Shaping a nanobody against a bacterial acetyltransferase

The starting design was a 118-residue nanobody, modelled with its CDR3 loop lying against a GNAT family acetyltransferase from Bifidobacterium commune.

Target sequence: MIVLFNDLELQWALKNATDLDRRLFGDQAWGYEVMSHEVMDTSRTYIADITESEKAMNVDNERDDNQPNVQSLEMYDSQRLIMRGYAGIWIGDGKAEIMTVGVDNNYRRQGIAGRMLDWLINYARINDVGRISLEVLADNQTAQQLYHSRGFEDIGLLSNYYASQGKDCIKMVLDLKEHIMGFSAKGIRMEQQ

Starting nanobody: QVQLVESGGGLVQAGGSLRLSCAASGSVSSIDIMGWYRQAPGKERELVAAIRRLLGSTYYADSVKGRFTISRDNAKNTVYLQMNSLKPEDTAVYYCAALPLGSRFFYWGQGTQVTVSS

Computed backbone of the complex, before any changes:
């Protein structure tokens, strides 16, 4: 399910995360080089949501219908991993930044983004982080609703963030304070979300 | 916030050279990566070259290796793209991009046109 990138084969993790990032972020995609920088930096922690492929490669020669003959490669790929999502956090000086949260469009609405976000928030808490911040596109209401549901609050609009696209970003923060343990849903709804 | 201003584009004959400049202003101390992207009409934007602001390590697309050189002047918060042996297929709008440390999203310049005539 959720694993560290450090527990994955590096080239596989970078390729799959780069491919997902390109599909999700378009002209804001990092590309392989920036993704590699992020994953390799010791101030960052990257996670993935993984699953095994349910598709069998050797089911009644169905691969032979539409595929070139690459049987040697198929024999090595009998157990395949699928990256359904990836996310990353930067930590420094008692602060954290959620760098990215991405989920494959084919696996949306299965709680993957929420579980990865909850993992990152808990990771920050364990590392004595007092405050988490992030940036989200102003037109991405689904991501904003997810962050709000976890207690993130808007603190500013970053106008002209995309000069060529004219898109705005919202800066959001979550305060992580120990005495919040006495919190009784005063600022967060305890009912069905 | 970061503002980026490109300059140095224009029309040049094939085999010629141009030097692009990108000056950064605003919150420049946080910039980690600066680079050049290009977009030809009807094509996707592609990364051409990038440089780590402080470490100085560089990246080049295969299509420009040996012809293009990225460099920096950190005192001026400026990056340069020296483009040599230009080809018609290098014709595009060239955009400067900057990625601050701890940021997900690039800042973009407005772009500068490079046209290489045969």
């Amino acid at each position: 399910m959720i694993v560290l990138f450090n527990d994955l084969e590096l080239q596989w993790a970078l390729k799959n995360a780069t491919d997902l990032d390109r599909r999700l972020f378009g002209d804001q995609a990092w590309g392989y080089e920036v993704m590699s920088h992020e994953v390799m930096d010791t101030s960052r922690t990257y996670i993935a949501d993984i699953t095994e492929s349910e598709k069998a490669m050797n089911v009644d020669n169905e691969r032979d219908d539409n595929q070139p003959n690459v049987q040697s490669l198929e024999m090595y790929d009998s157990q395949r991993l699928i990256m359904r999502g990836y996310a990353g956090i930067w930590i420094g000086d008692g602060k954290a930044e959620i760098m990215t949260v991405g989920v494959d469009n084919n696996y949306r609405r299965q709680g993957i983004a929420g579980r990865m976000l909850d993992w990152l928030i808990n990771y920050a808490r364990i590392n004595d982080v007092g405050r988490i911040s992030l940036e989200v596109l102003a037109d991405n209401q689904t991501a904003q609703q997810l962050y709000h549901s976890r207690g993130f609050e808007d603190i500013g609009l970053l106008s002209n963030y995309y000069a060529s696209q004219g898109k705005d970003c919202i800066k959001m923060v979550l305060d992580l304070k120990e005495h919040i343990m006495g919190f009784s849903a005063k600022g967060i709804r305890m009912e069905q979300q | 916030q970061v503002q980026l201003v490109e300059s140095g584009g224009g029309l040049v004959q094939a085999g010629g050279s141009l030097r692009l400049s990108c000056a950064a202003s605003g919150s420049v101390s946080s910039i980690d990566i600066m680079g050049w992207y290009r977009q030809a009409p009807g094509k996707e934007r592609e990364l051409v070259a990038a440089i780590r602001r402080l470490l100085g390590s560089t990246y080049y697309a295969d299509s420009v290796k040996g012809r293009f050189t990225i460099s920096r002047d950190n005192a001026k918060n400026t990056v340069y793209l020296q483009m040599n042996s230009l080809k018609p297929e290098d014709t595009a709008v060239y955009y400067c991009a900057a990625l601050p440390l701890g940021s997900r999203f690039f800042y973009w310049g407005q772009g500068t046109q490079v046209t290489v005539s045969s």

Numbering runs sequentially along each chain and follows no antibody scheme. In CDR3, the binder's R104 formed a salt bridge with target D21, F105 nestled among target residues including F25, L137 and C169, and F106 lay against target W30. CDR1 and CDR2 met a target helix carrying E33, V34 and H37. All structures and changes in binding described here were computed, not measured.

With I33W+S57T+Y59P in place, predicted binding rose. The binder's residue 33 moved from target V34 to H37, T57 reached H37 where serine had made no steady contact, and P59 kept the contact with target E33. Better coverage of the histidine may have helped, though no substitution could be credited alone. All three were carried forward.

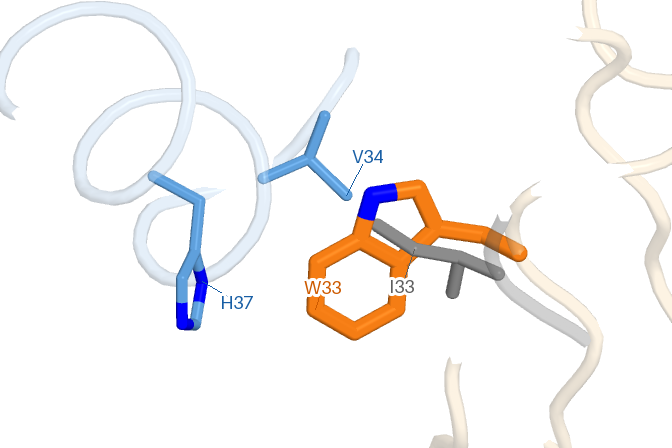
I33W beside target V34 and H37, with the old side chain gray, the new one orange and target residues blue. Each close-up shows one of several predicted models, with close polar atoms joined by dashes; some don't hold up in repeat predictions, and the text doesn't count them.

In terms of predicted binding, L99Q was a large step backward from the best design so far. Both side chains only grazed target W30 and V34, so direct contacts explained little. A polar amide may suit these greasy surroundings poorly, or leucine may support the shape of CDR3.

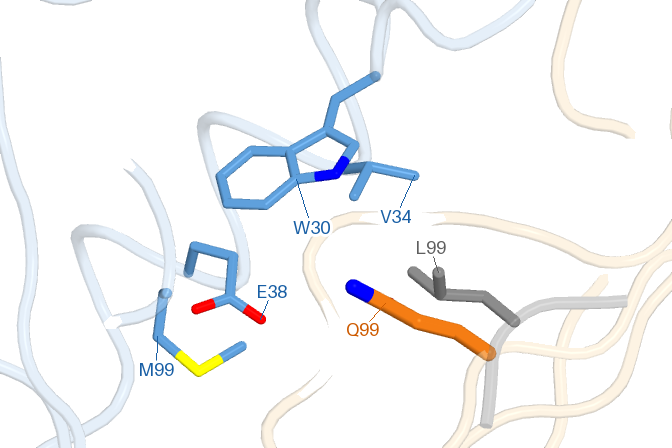
L99Q with target W30, V34, E38 and M99.

With L99P+L101I+F105V, the nanobody likely ranked far below the best design so far, and no reliable bound arrangement emerged. L99 and L101 had scarcely met the target, whereas F105 had filled a broad, largely hydrophobic patch. Valine covers much less surface and proline constrains the backbone, so either could have been responsible.

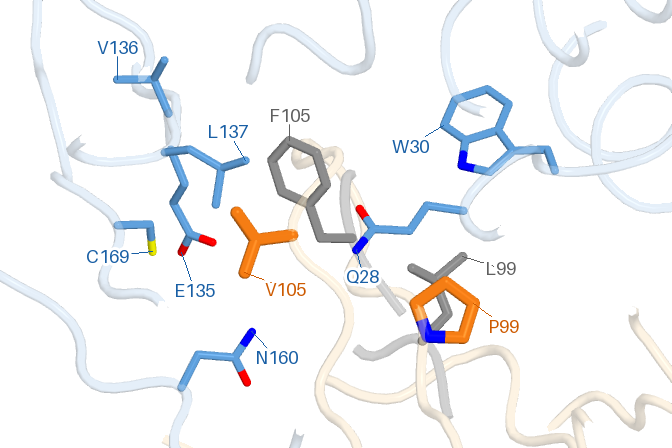
F105V and L99P with target Q28, W30, L137 and C169.

The W33L+F105S mutant had diminished predicted binding. L33 touched target V34 instead of H37. S105 hydrogen-bonded to target Y162 but gave up the phenylalanine's contacts, including F25, L137 and C169, probably a poor trade for a small polar group.

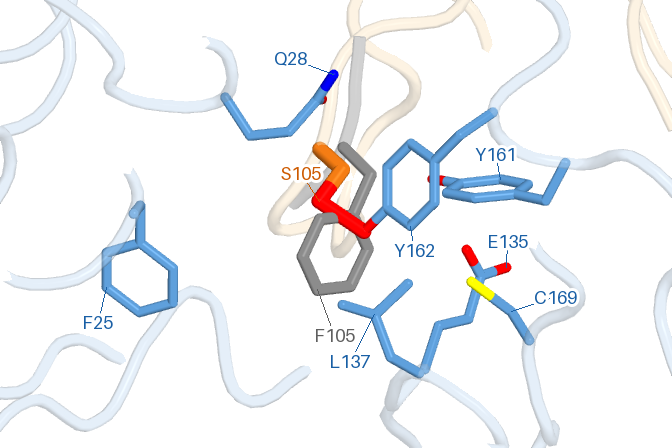
F105S with target F25, L137, Y162 and C169.

With P59T+L99P+S103T in place, predicted binding fell sharply. Previously, P59 had touched target E33 and S103 had hydrogen-bonded to target E135, but this variant could not be placed with confidence. L99P was again present, making it a suspect without isolating it.

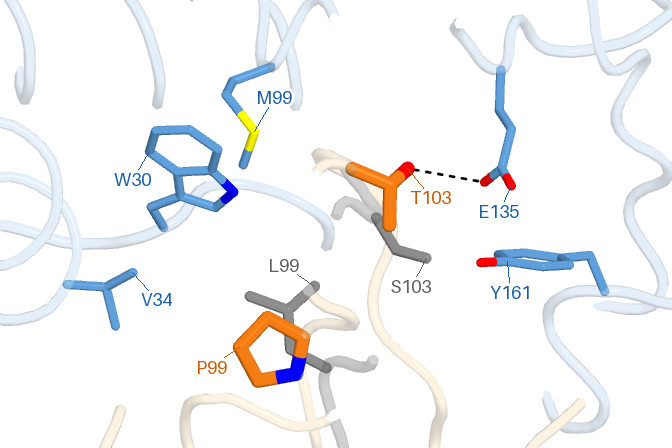
S103T and L99P with target W30, V34, E135 and Y161.

For modelled binding, W33R+T57R+F106K was a major setback, leaving no dependable picture of the complex. W33 and T57 had rested against target H37, and F106 against target Q28 and W30. Flexible, positively charged side chains may have been poor replacements for those snug contacts.

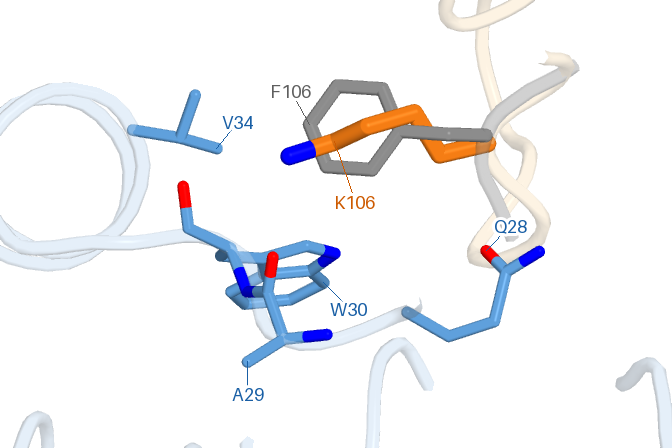
F106K, overlaid on the earlier design's pose, with target Q28, A29, W30 and V34.

With S103L+F105L, the nanobody was expected to bind far less well than the best design so far. L103 touched target E135 but could not supply the serine's hydrogen bond. L105 retained target Q28 and L137 and reached Y162, while losing F25, E135, V136 and C169. This suggested that hydrophobicity alone could not replace the ring, although the serine's loss may also have mattered.

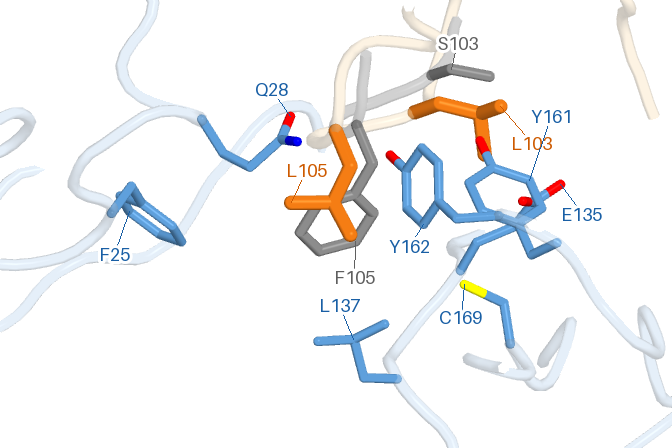
F105L and S103L with target F25, E135, L137 and Y162.

The G102L mutant had greatly enhanced predicted binding. Glycine had only skimmed target E97 and M99, while leucine reached the aromatic side chain of target W90. The binder's W33, R45 and L99 also picked up contacts with target E33, Q165 and V34, respectively. Leucine probably buried unused hydrophobic surface and may have steadied the loop. This substitution was carried forward.

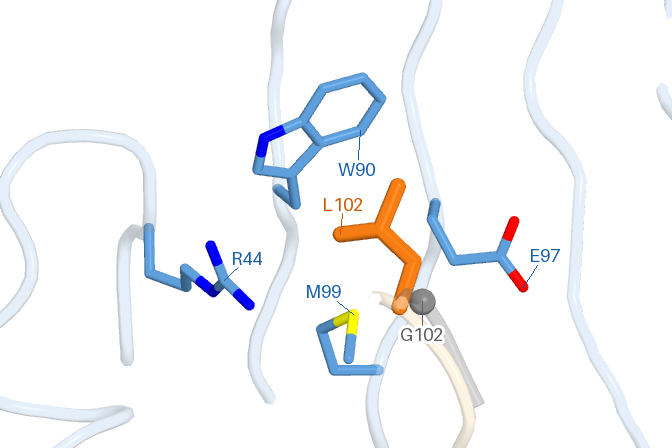
G102L with target R44, W90, E97 and M99.

With S103K+F106H in place, predicted binding fell. K103 replaced the hydrogen bond to target E135 with a salt bridge, but sat near the like charge of target K171. H106 kept the backbone hydrogen bond to target Q28 and the contact with W30, while lying less closely against Q28. The binder's R104 also lost its backbone bond to E135, so the new ion pair may have cost more than it returned.

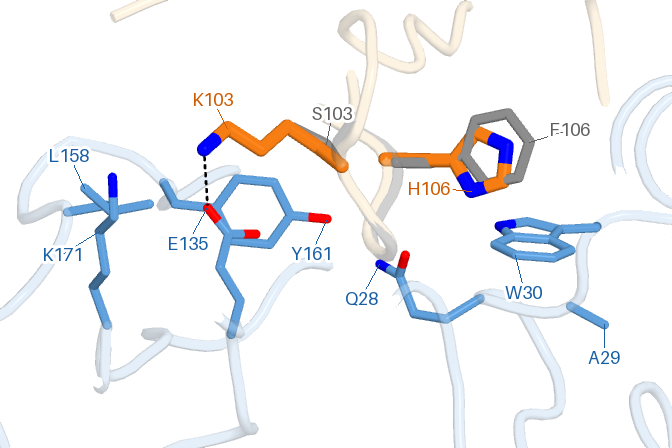
F106H and S103K with target Q28, W30, E135 and K171.

In terms of predicted binding, P59N+L99Q+S103E was a long step backward. N59 still met target E33, but Q99 largely lost the leucine's contact with target V34. E103 hydrogen-bonded to target Y161 while putting a negative charge beside E135, and the nanobody shifted. Repulsion was plausible, though L99Q had already been costly alone.

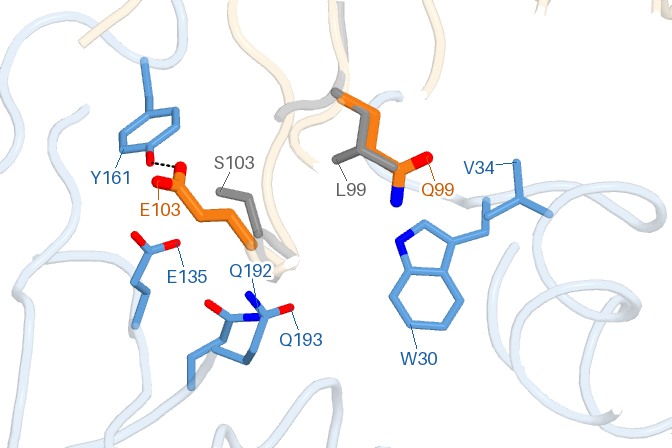
S103E and L99Q with target W30, V34, E135 and Y161.

With L99W+Y107Q, the nanobody likely ranked well below the best design so far. W99 still touched target V34, while residue 107 left target N160 for Y161 and Y162. The binder moved, and its W33 lost target E33 and V34. The bulkier residue 99 may have crowded this region, but the two effects could not be separated.

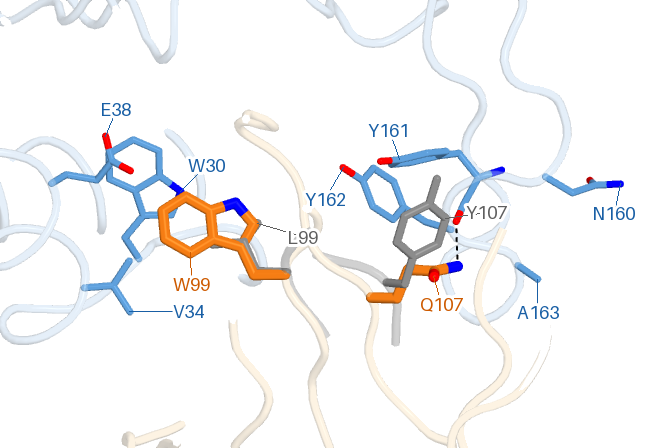
Y107Q and L99W with target V34, N160, Y161 and Y162.

The W33G+P59K+S103R mutant had greatly diminished predicted binding. K59 and R103 formed salt bridges with target E33 and E135, respectively, but G33 lost the tryptophan's hold on target E33, V34 and H37, and the nanobody shifted. The added charge pairs apparently could not make up for the missing bulk.

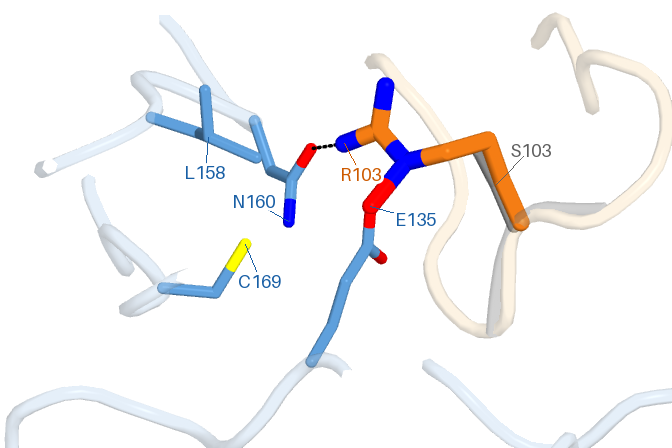
S103R with target E135, L158, N160 and C169.

With T57S+L102P+R104Q in place, predicted binding dropped steeply, and the model found no convincing fit. T57 had only brushed target H37 by then, but L102 had covered target W90, and R104 had held the salt bridge to target D21 amid a web of hydrogen bonds. The CDR3 substitutions were therefore the likelier causes.

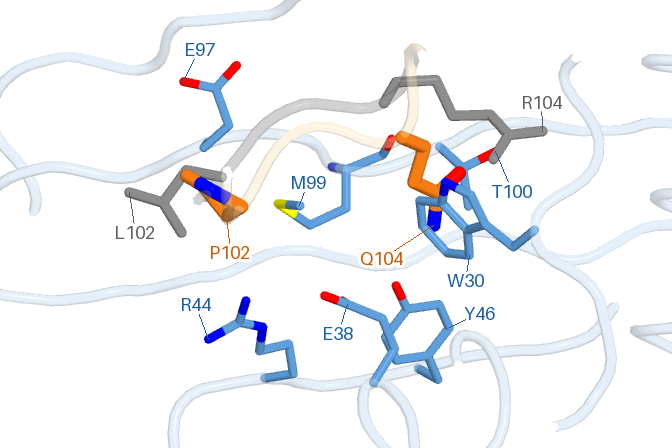
R104Q and L102P, overlaid on the earlier design's pose, with target W30, E97, M99 and T100.

For computed binding, W33K+L102K+Y107Q was a large step backward. K33 hydrogen-bonded to target H37 but lost E33 and V34. K102 still reached target W90, while Q107 lost the tyrosine's contact with target N160 and found no steady replacement. Lysine may have reached the same surfaces without covering them as well.

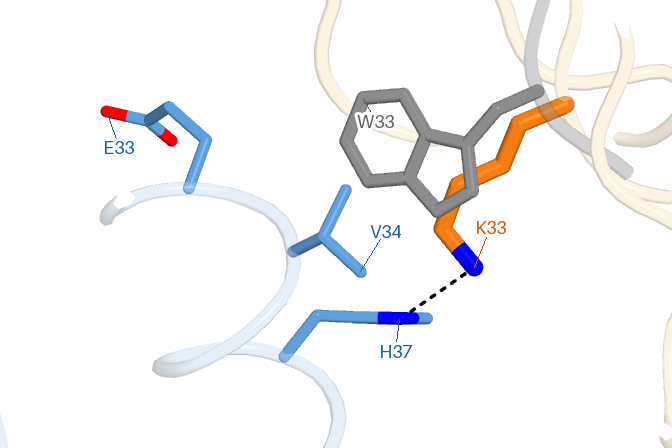
W33K with target E33, V34 and H37.

With R52E+L101E, the nanobody likely ranked above the best design so far as a binder. E52 stayed against target H37 without the arginine's hydrogen bond, and neither leucine nor glutamate at 101 made a steady target contact. The contacts did not explain the gain. Negative charge might suit the area around target R44, which L101 had once grazed, but that was only an inference. Both substitutions were carried forward.

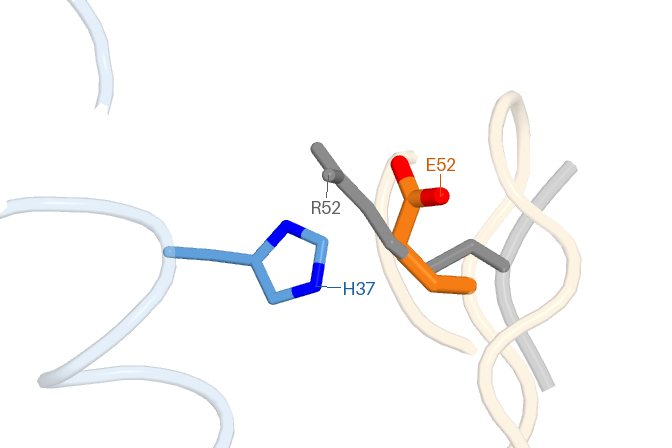
R52E beside target H37.

The R104Q mutant had severely diminished predicted binding and no trustworthy placement on the target. The arginine had paired with target D21, lain against F25, W30 and T100, and hydrogen-bonded to T100 and the Q28 backbone, while its own backbone bonded to W30 and E135. Glutamine is shorter and neutral, so this lone substitution pointed to a need for arginine's reach and charge.

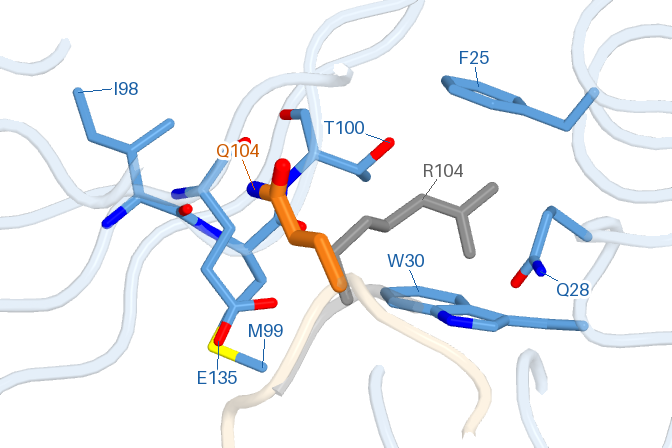
R104Q, overlaid on the earlier design's pose, with target F25, Q28, W30 and T100.

With L102F+F105T in place, predicted binding fell heavily. F102 kept target W90 and added E97, but T105 retained only target C169 from the phenylalanine's broad patch. The binder's R104 also lost its hydrogen bond to the target Q28 backbone. Shrinking residue 105 was the likelier cause, leaving the merit of F102 unresolved.

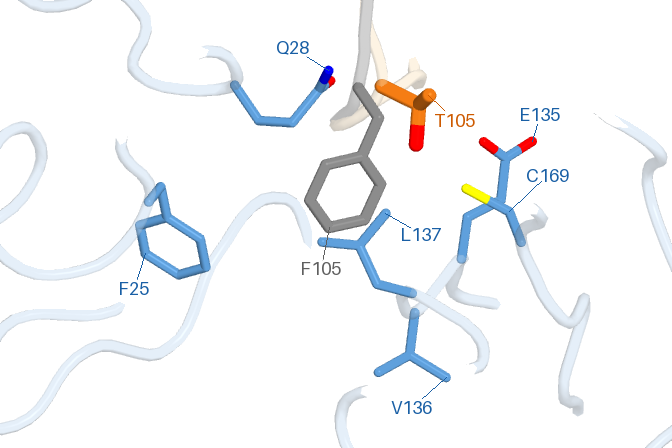
F105T with target F25, Q28, L137 and C169.

The best design overall carried I33W+R52E+S57T+Y59P+L101E+G102L. It was predicted to bind far better than the start, with a confidently modelled interface.

Final nanobody: QVQLVESGGGLVQAGGSLRLSCAASGSVSSIDWMGWYRQAPGKERELVAAIERLLGTTPYADSVKGRFTISRDNAKNTVYLQMNSLKPEDTAVYYCAALPELSRFFYWGQGTQVTVSS

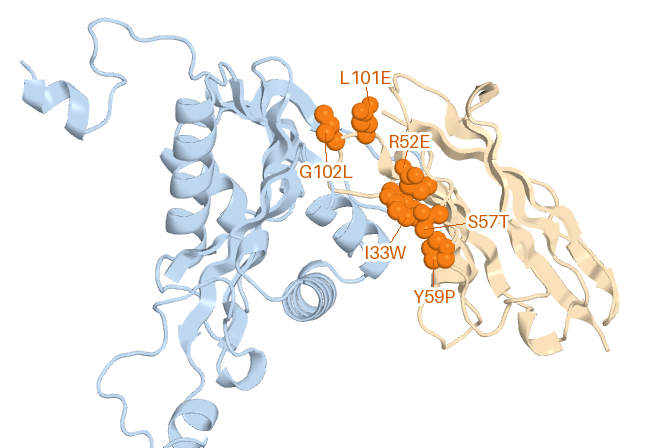
The final complex, with the target pale blue, the binder pale orange and side chains that differ from the start as orange spheres.

Against this target, the predictions favored a CDR3 anchored by arginine at 104, reaching target D21, and phenylalanine at 105, spanning target F25, L137 and C169. Every variant with a smaller residue at 105 fared worse, although each carried other substitutions. Leucine at 102, against target W90, gave the clearest single gain. The best designs also kept phenylalanine at 106 beside target W30, a small serine at 103 near target E135, and leucine at 99 despite its sparse contacts.

Along the target's helix from E33 to H37, the predictions favored a broad tryptophan at binder position 33, accompanied by T57 and P59. Glutamates at 52 and 101 helped as a pair, for uncertain reasons. The changes to avoid were shortening or neutralizing R104, shrinking the aromatic side chains, putting glutamine at 99 and, more tentatively, adding proline to CDR3. New salt bridges did not rescue the predicted binding of variants that disturbed the close fit elsewhere.